The target is a Toprim domain-containing protein from Ferroacidibacillus organovorans, possibly a single domain of the full protein. The site spans helices, strands and loops, and mixes acidic and nonpolar side chains with histidines. The binder is an antibody Fv.

Target sequence: MRAVVIVEGKKDRERILPLLREDIDVLCTFGIPTHQRVMEIHARVQNDELFVFTDSDDVGKRIRGMLAEEFPEAIHLHTKREYDGVEHTPPEFLFQLFEKHEIAKT

Starting design: VH: QVQLQQPGAELVKPGASVKLSCKASGYIFTFYAMNWVKQRPGQGLEWIGNVDPDDGIANYNEKFKNKATLTVDTSSSTAYMQLSSLTSDDSAFYYCVRRLGSRRTYWGQGTLVTVSA VL: EIVMTQAAPSVPVTPGESVSISCRSSKSALTIFGFSRLNWFLQRPGQSPQLLIYRASNRASGVPDRFSGSGSETAFTLRTSRVEAEDVGVYYCMQSVQGLATFGSGTKLELK

Computed backbone of the complex, before any changes:
């Protein structure tokens, strides 16, 4: 199962990429994505599963809602509010989350 | 290979209920919403609703809100649609459809429901 | 409440001919990012429907390149060049903006 995970920024990507299988890519929205950025995401995802893993704060929830409308079949991953974003989420929490969704590094 | 296994036919009496099954295999069941579509013989397609297997939440076409109830059993990878208070208008093919509206759309072969006294 | 209109209930064609099938939406089929959630399906006689085109213009896997989709927002066209016998069937458009799906009434492609 090939997959793409969408996060908000570069630091989120750097946090999660080492914990994912090698055939899984991570894309950044860099804030609220533009039409051009969403076109690029559509082109990249093609035959892959799509996961949305934005922060649990107000901005992250807004981005998640917009992505949910555009990609209604996307699978949503959540961090805890107390971790203050994907970037700061503990590695053991991330690994268990990814293992549950069959995207964890083996 | 993705498979959506539906019974070929159901014969039911007016006023009764029927529960149609759609057994999924060849993919992770909880990743894709399951949709149901009605087609009377020789006629067009009508969307009934969908259910997200991850949380069990269903969405319905207003026309079918009081006719259909959509559920899932994740342990058996099976989606169900119950049709209640059956009339002759309910005689049709009923398809389960994985992830309708996306490039990963996959149609079952349909169950022919015949409502007959 | 969105209505999908396919004005032609049938289109008779000669093999090798090019054909266009129209579909109109009563409301915009655009997402918040400006992409049309418009699909085309073919139902061959005795078969369940199959996906031909998604997001207005993208061919599904295994669909011959003689099929193409175009249009945006409210007006959409499916075109097939050099019609073959296997192209006979009923073509349905469908919009699915905001998770609610609506099919057009269908256009039957018949060989003369």
């Amino acid at each position: 199962m090939r997959a793409v995970v969408i996060v908000e920024g570069k630091k989120d990507r750097e946090r999660i990429l080492p914990l994912l299988r090698e055939d899984i890519d991570v894309l950044c929205t860099f804030g609220i994505p533009t039409h051009q950025r969403v076109m690029e995401i559509h082109a990249r995802v093609q035959n892959d599963e799509l996961f949305v893993f934005t922060d649990s704060d107000d901005v992250g929830k807004r981005i998640r809602g917009m992505l949910a409308e555009e990609f209604p079949e996307a699978i949503h991953l959540h961090t805890k509010r107390e971790y203050d974003g994907v970037e700061h989420t503990p590695p053991e929490f991330l690994f268990q989350l990814f293992e549950k969704h069959e995207i964890a590094k083996t | 290979q993705v498979q959506l296994q539906q019974p070929g036919a159901e014969l039911v009496k007016p006023g009764a209920s029927v529960k149609l099954s759609c057994k999924a295999s060849g993919y992770i069941f909880t990743f894709y919403a399951m949709n149901w579509v009605k087609q009377r013989p020789g006629q067009g397609l009508e969307w009934i609703g969908n259910v997200d297997p991850d949380d069990g939440i269903a969405n319905y076409n207003e026309k079918f809100k009081n006719k259909a109830t959509l559920t899932v059993d994740t342990s058996s990878s099976t989606a169900y649609m119950q049709l209640s208070s059956l009339t002759s208008d309910d005689s049709a093919f009923y398809y389960c459809v994985r992830r309708l509206g996306s490039r990963r759309t996959y149609w079952g072969q349909g169950t022919l429901v015949t409502v007959s006294a | 409440e969105i209505v999908m209109t396919q004005a032609a209930p049938s289109v008779p064609v000669t093999p090798g001919e090019s054909v266009s099938i129209s579909c109109r939406s009563s409301k915009s089929a655009l997402t918040i990012f400006g992409f049309s959630r418009l699909n085309w399906f073919l139902q061959r006689p005795g078969q369940s429907p199959q996906l031909l085109i998604y997001r207005a213009s993208n061919r599904a896997s295994g669909v011959p390149d003689r099929f193409s989709g175009s249009g945006s927002e409210t007006a959409f066209t499916l075109r097939t060049s050099r019609v073959e016998a296997e192209d006979v069937g009923v073509y349905y458009c469908m919009q699915s903006v905001q998770g609610l799906a609506t099919f057009g009434s269908g256009t039957k492609l018949e060989l003369k």

Binder residues carry H: for the heavy chain or L: for the light chain, and are numbered sequentially along each. Target residues have no prefix, so H42 is a target histidine. All structures and outcomes here are computed predictions, not measurements. Each variant is built on and compared with the baseline, the best design so far.

## Light position 55, leucine

What does L:R55→L do in CDR-L2? It gives a predicted loss, and the starting design remains the baseline. The arginine lies against H42 and hydrogen-bonds to it, a bond leucine cannot make. The variant cannot be placed reliably on the target, however, so the cause is uncertain.

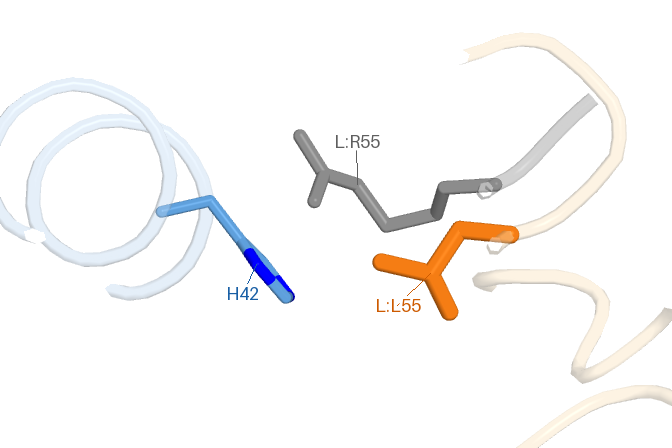
L:R55→L beside H42, with the old side chain gray, the new one orange and target residues blue. Each close-up shows one of several predicted models, with close polar atoms joined by dashes; some don't hold up in repeat predictions, and the text doesn't count them.

## Light position 35, leucine

How does L:F35→L fare in CDR-L1? The result is a predicted loss, so phenylalanine stays. Its ring rests against H35, V38, M39, H42 and E70. The variant's binding position is too uncertain to read, but leucine plausibly lacks the broad, flat face needed to cover this largely helical patch.

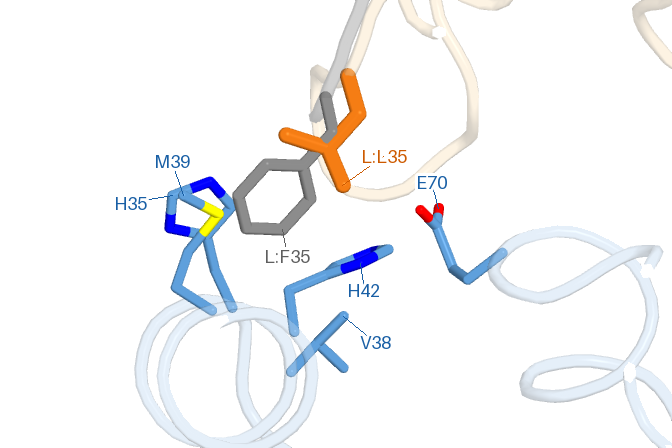
L:F35→L with H35, V38, M39, H42 and E70.

## Heavy position 31, asparagine

What follows from H:F31→N in CDR-H1? A predicted gain makes this the new baseline. Phenylalanine lies against I75 and H101, whereas asparagine keeps the I75 contact and hydrogen-bonds to H101. A small amide probably suits the polar histidine better. Elsewhere, the L:Q98 backbone gains a hydrogen bond to E69.

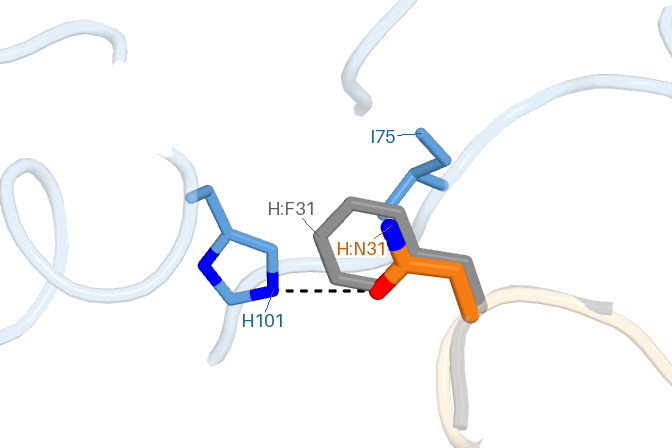
H:F31→N near I75 and H101, with the old binder overlaid on the new pose.

## Heavy position 33, tyrosine

Does H:A33→Y alter the picture? The prediction is essentially unchanged, and alanine stays. Neither side chain at this CDR-H1 position touches the target consistently. H:I28 picks up a contact with E102, without evident benefit.

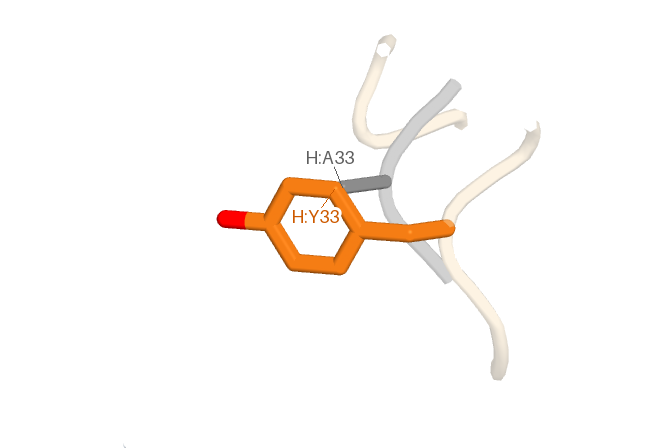
H:A33→Y, with no target residue close enough to draw.

## Light position 34, arginine

What comes of L:G34→R in CDR-L1? It is predicted to be neutral and is set aside. Glycine and arginine both merely graze H35, so the added charge finds no partner. Elsewhere, H:R104 settles against E49 while the bond from L:Q98 to E69 disappears.

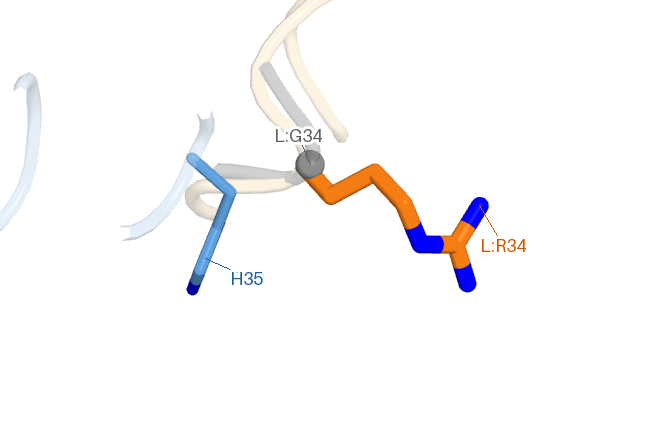
L:G34→R beside H35.

## Heavy position 101, tyrosine

How does CDR-H3 respond to H:G101→Y? The variant shows a predicted gain and becomes the baseline. Glycine only brushes P72, but tyrosine lies against P72 and E73 and bonds to E73 through its backbone. The backbones of H:L100 and H:S102 also gain hydrogen bonds to E73, whose salt bridge passes from H:R103 to H:R99. The larger residue seems to seat the whole loop around this glutamate.

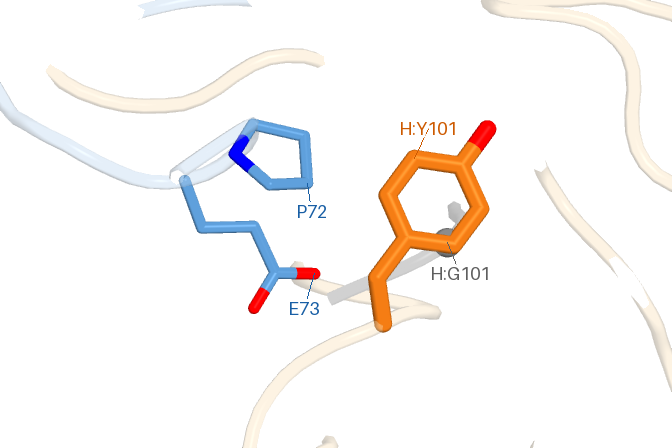
H:G101→Y with P72 and E73.

## Heavy positions 28 and 32

What happens when H:I28→V and H:Y32→G are made together in CDR-H1? The pair brings a predicted gain, and both are carried forward. Position 28 shifts its contact from H101 to E102, while position 32 goes from resting on I75 to scarcely reaching it. H:N31 adds contact with F51 and a bond to the H101 backbone, and H:D54 forms a salt bridge with K100.

In exchange, H:R99 loses its salt bridges to E49 and E73, and H:R103 its bond to the Q46 backbone. Less bulk may let CDR-H1 settle differently, but neither substitution can be credited alone.

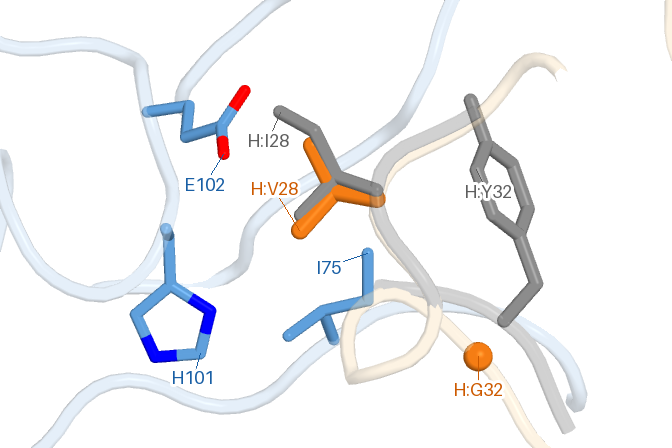
H:I28→V and H:Y32→G near I75, H101 and E102, with the old binder overlaid on the new pose.

## Heavy position 31, leucine

What is the effect of H:N31→L? It causes a large predicted loss, and asparagine is retained. Leucine touches M1 and I75, but gives up F51 and the hydrogen bonds to the side chain and backbone of H101. A restored salt bridge from H:R99 to E49 does not compensate. Asparagine outperforms both phenylalanine and leucine, which suggests that polar bonding matters here.

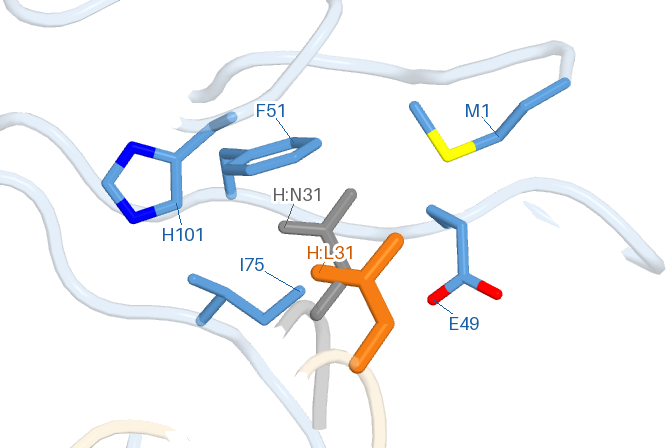
H:N31→L among M1, E49, F51, I75 and H101.

## Heavy position 54, tyrosine

Where does H:D54→Y in CDR-H2 lead? It leads to a predicted loss, leaving the baseline as it is. Aspartate forms a salt bridge with K100, which tyrosine hardly touches. The neutral ring apparently offers nothing to replace that charge pairing.

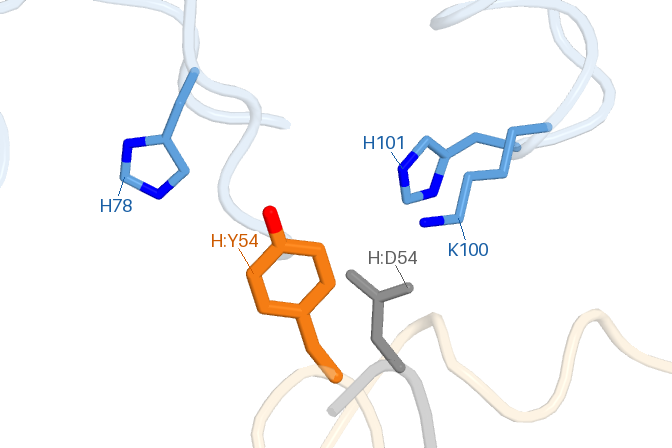
H:D54→Y near H78, K100 and H101.

## Heavy position 100, glutamate

How does H:L100→E play out in CDR-H3? A predicted loss keeps leucine in place. The leucine's backbone hydrogen-bonds to E73, while glutamate makes no lasting target contact. Repulsion between the two acids may displace this stretch of loop, showing how a side chain can affect a backbone bond.

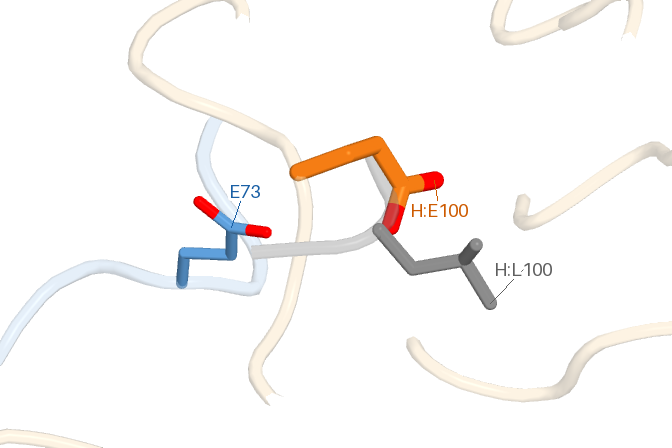
H:L100→E beside E73.

## Heavy position 30, isoleucine

What does H:T30→I bring to CDR-H1? It yields a predicted gain and joins the baseline. Threonine only skims K100 and H101, whereas isoleucine fits against both. Lysine's carbon chain and histidine's ring offer surfaces that a larger nonpolar group can cover, which probably explains the gain. H:R103 also acquires a hydrogen bond to Q46.

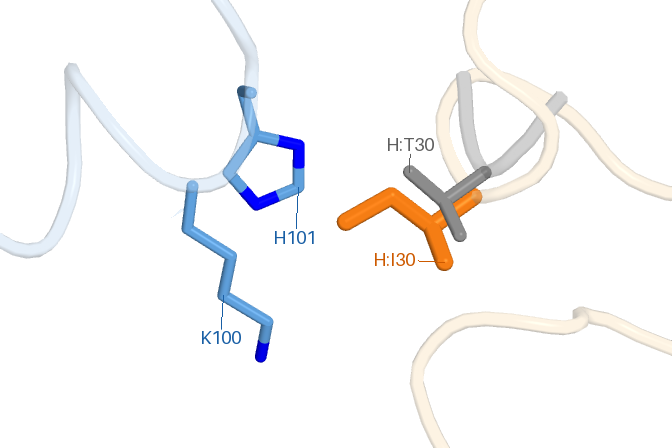
H:T30→I with K100 and H101.

## Light position 32, arginine

Does L:I32→R in CDR-L1 make a difference? The prediction holds level, so isoleucine stays. It touches M66 and E69 and bonds to E69 through its backbone. Arginine keeps M66 but engages E69 by a salt bridge instead. L:F33 adds contact with T34, while bonds from H:N31 to E49 and from H:R99 to the N47 backbone vanish. These exchanges appear to cancel.

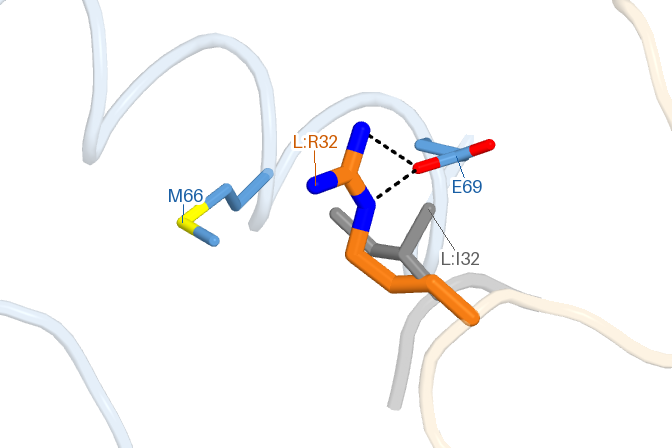
L:I32→R with M66 and E69.

## Heavy position 32, arginine

What results from H:G32→R? The predicted loss is large, and glycine remains. Glycine has only a glancing contact with I75, while arginine presses against E49 and forms a salt bridge with it. H:R103 gains contact with Q46, but H:S102 loses a hydrogen bond to E73. The contacts alone do not explain so large a drop, though arginine's bulk may disturb the neighboring loops.

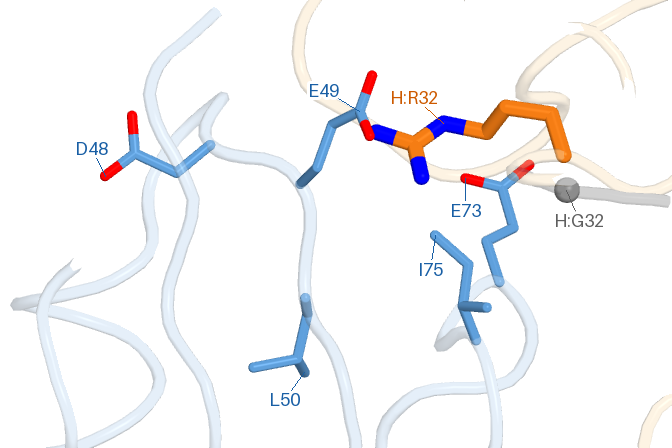
H:G32→R among D48, E49, L50, E73 and I75.

## Heavy position 101, lysine

How does H:Y101→K compare? There is no clear predicted change, and tyrosine is kept. Lysine preserves the contacts with P72 and E73 and the backbone bond to E73, while neighboring residues reshuffle around E73 and Q46. The position seems to need a side chain long enough to lie along the target, with or without a ring.

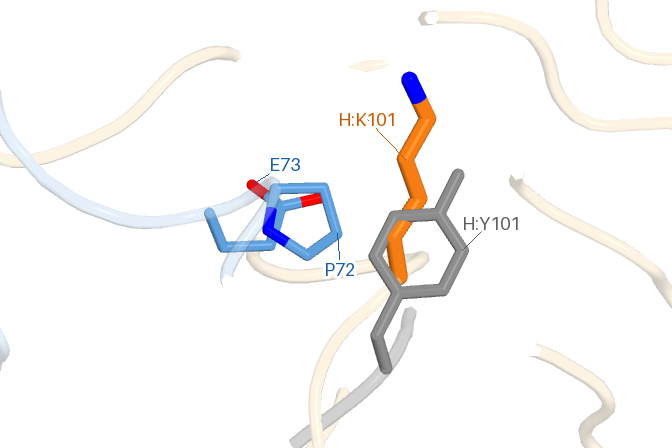
H:Y101→K with P72 and E73.

## Light position 55, glutamine

What about L:R55→Q? It is predicted to be on a par with the baseline, which keeps arginine. Glutamine gives up the hydrogen bond and close contact with H42, while H:R103 gains contact with Q46 and L:F33 with T34. The H42 bond thus looks dispensable here. The earlier loss with leucine may reflect its nonpolar character or the different baseline.

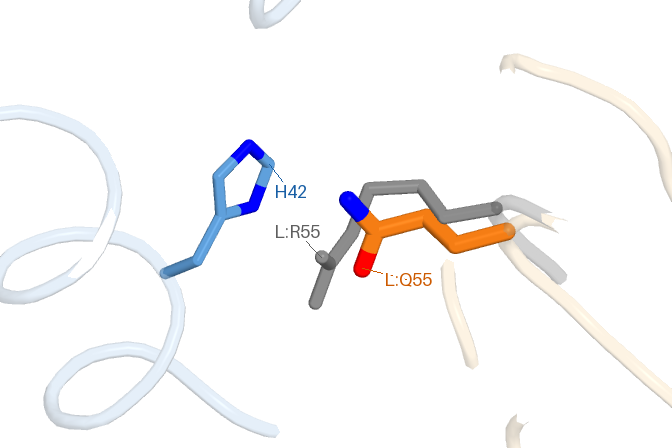
L:R55→Q beside H42.

## Heavy position 32, valine

Which way does H:G32→V move the design? It produces a predicted loss and is dropped. Like glycine, valine makes only faint contact with I75, and it also grazes E49. H:N31 loses I75, H:R98 its salt bridge to E49, and H:Y101 its backbone bond to E73. New contacts from H:N35 to E73 and H:D54 to H101 do not offset this. Together with the arginine result, this suggests a need for glycine's small size or flexibility.

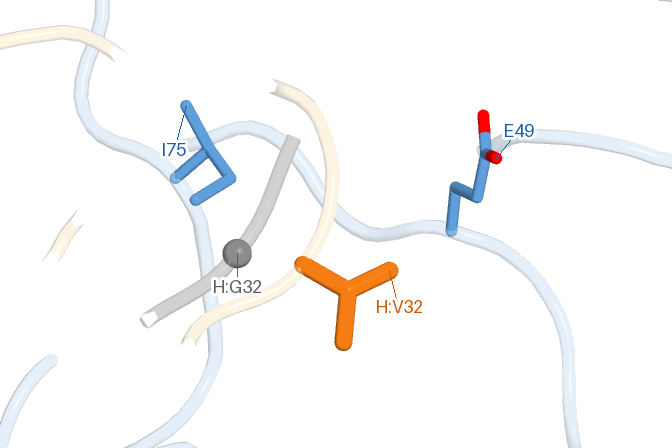
H:G32→V near E49 and I75.

## Light position 54, phenylalanine

What does the framework substitution L:Y54→F do? It leaves the prediction about where it was, and tyrosine stays. Neither ring has a persistent target contact, so removing the hydroxyl appears to matter little.

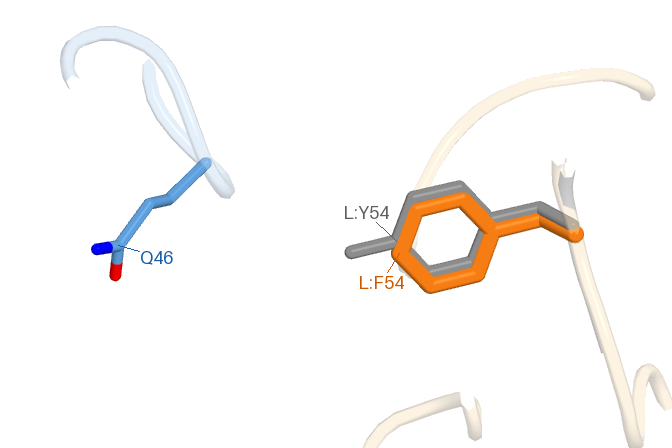
L:Y54→F near Q46.

## Light position 32, aspartate

How does L:I32→D turn out? It registers a predicted loss and is not adopted. Aspartate abandons isoleucine's contacts with M66 and E69, including the backbone bond, and only brushes E70. H:N31 and H:R98 lose their links to E49, while H:R99 trades N47 for E49, E73 and I75. Since isoleucine and arginine both work, aspartate is probably too short to cover M66 and is repelled by the nearby glutamates.

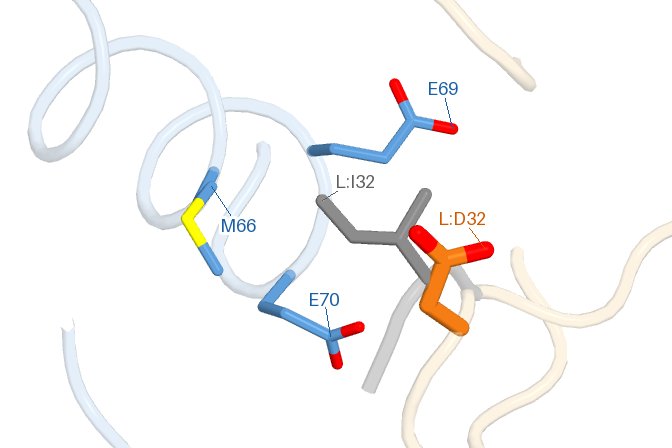
L:I32→D with M66, E69 and E70.

## What the target asks of a binder

The best design carries H:I28→V, H:T30→I, H:F31→N, H:Y32→G and H:G101→Y, with the light chain unchanged. It shows a large predicted gain over the start, and its interface is modelled with confidence.

Final design: VH: QVQLQQPGAELVKPGASVKLSCKASGYVFINGAMNWVKQRPGQGLEWIGNVDPDDGIANYNEKFKNKATLTVDTSSSTAYMQLSSLTSDDSAFYYCVRRLYSRRTYWGQGTLVTVSA VL: EIVMTQAAPSVPVTPGESVSISCRSSKSALTIFGFSRLNWFLQRPGQSPQLLIYRASNRASGVPDRFSGSGSETAFTLRTSRVEAEDVGVYYCMQSVQGLATFGSGTKLELK

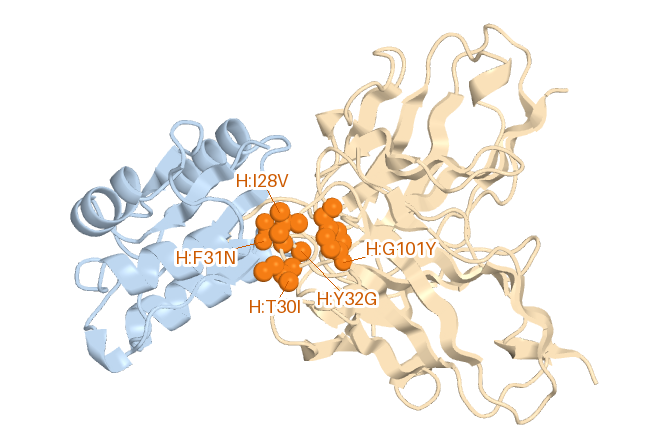
The whole final complex, with the target pale blue, the binder pale orange and side chains that differ from the start as orange spheres.

On the heavy chain, the predictions favor a small amide at H:31 that bonds to H101 and E49 while touching F51 and I75. Around it, they favor a nonpolar side chain at H:30 against K100 and H101, glycine at H:32, and an acid at H:54 to pair with K100. CDR-H3 holds E73 largely through its backbone, with tyrosine or lysine at H:101 lying along P72. Its arginines reach Q46, N47 and E49.

On the light chain, the predictions favor keeping the ring of L:F35 on the helical patch around V38 and M39. L:F33 covers adjoining surface and L:T31 and L:R37 bond to E70, though these three are untested. L:32 accepts isoleucine or arginine against M66 and E69, and L:55 accepts polar arginine or glutamine near H42.

The changes to avoid, by these predictions, are acids at H:100 or L:32 beside the target's glutamates, added bulk at H:32, large nonpolar residues at H:31, loss of the acid at H:54, and leucine at L:35 or L:55. A new salt bridge is no guarantee of a predicted gain, since the surrounding contacts must survive it.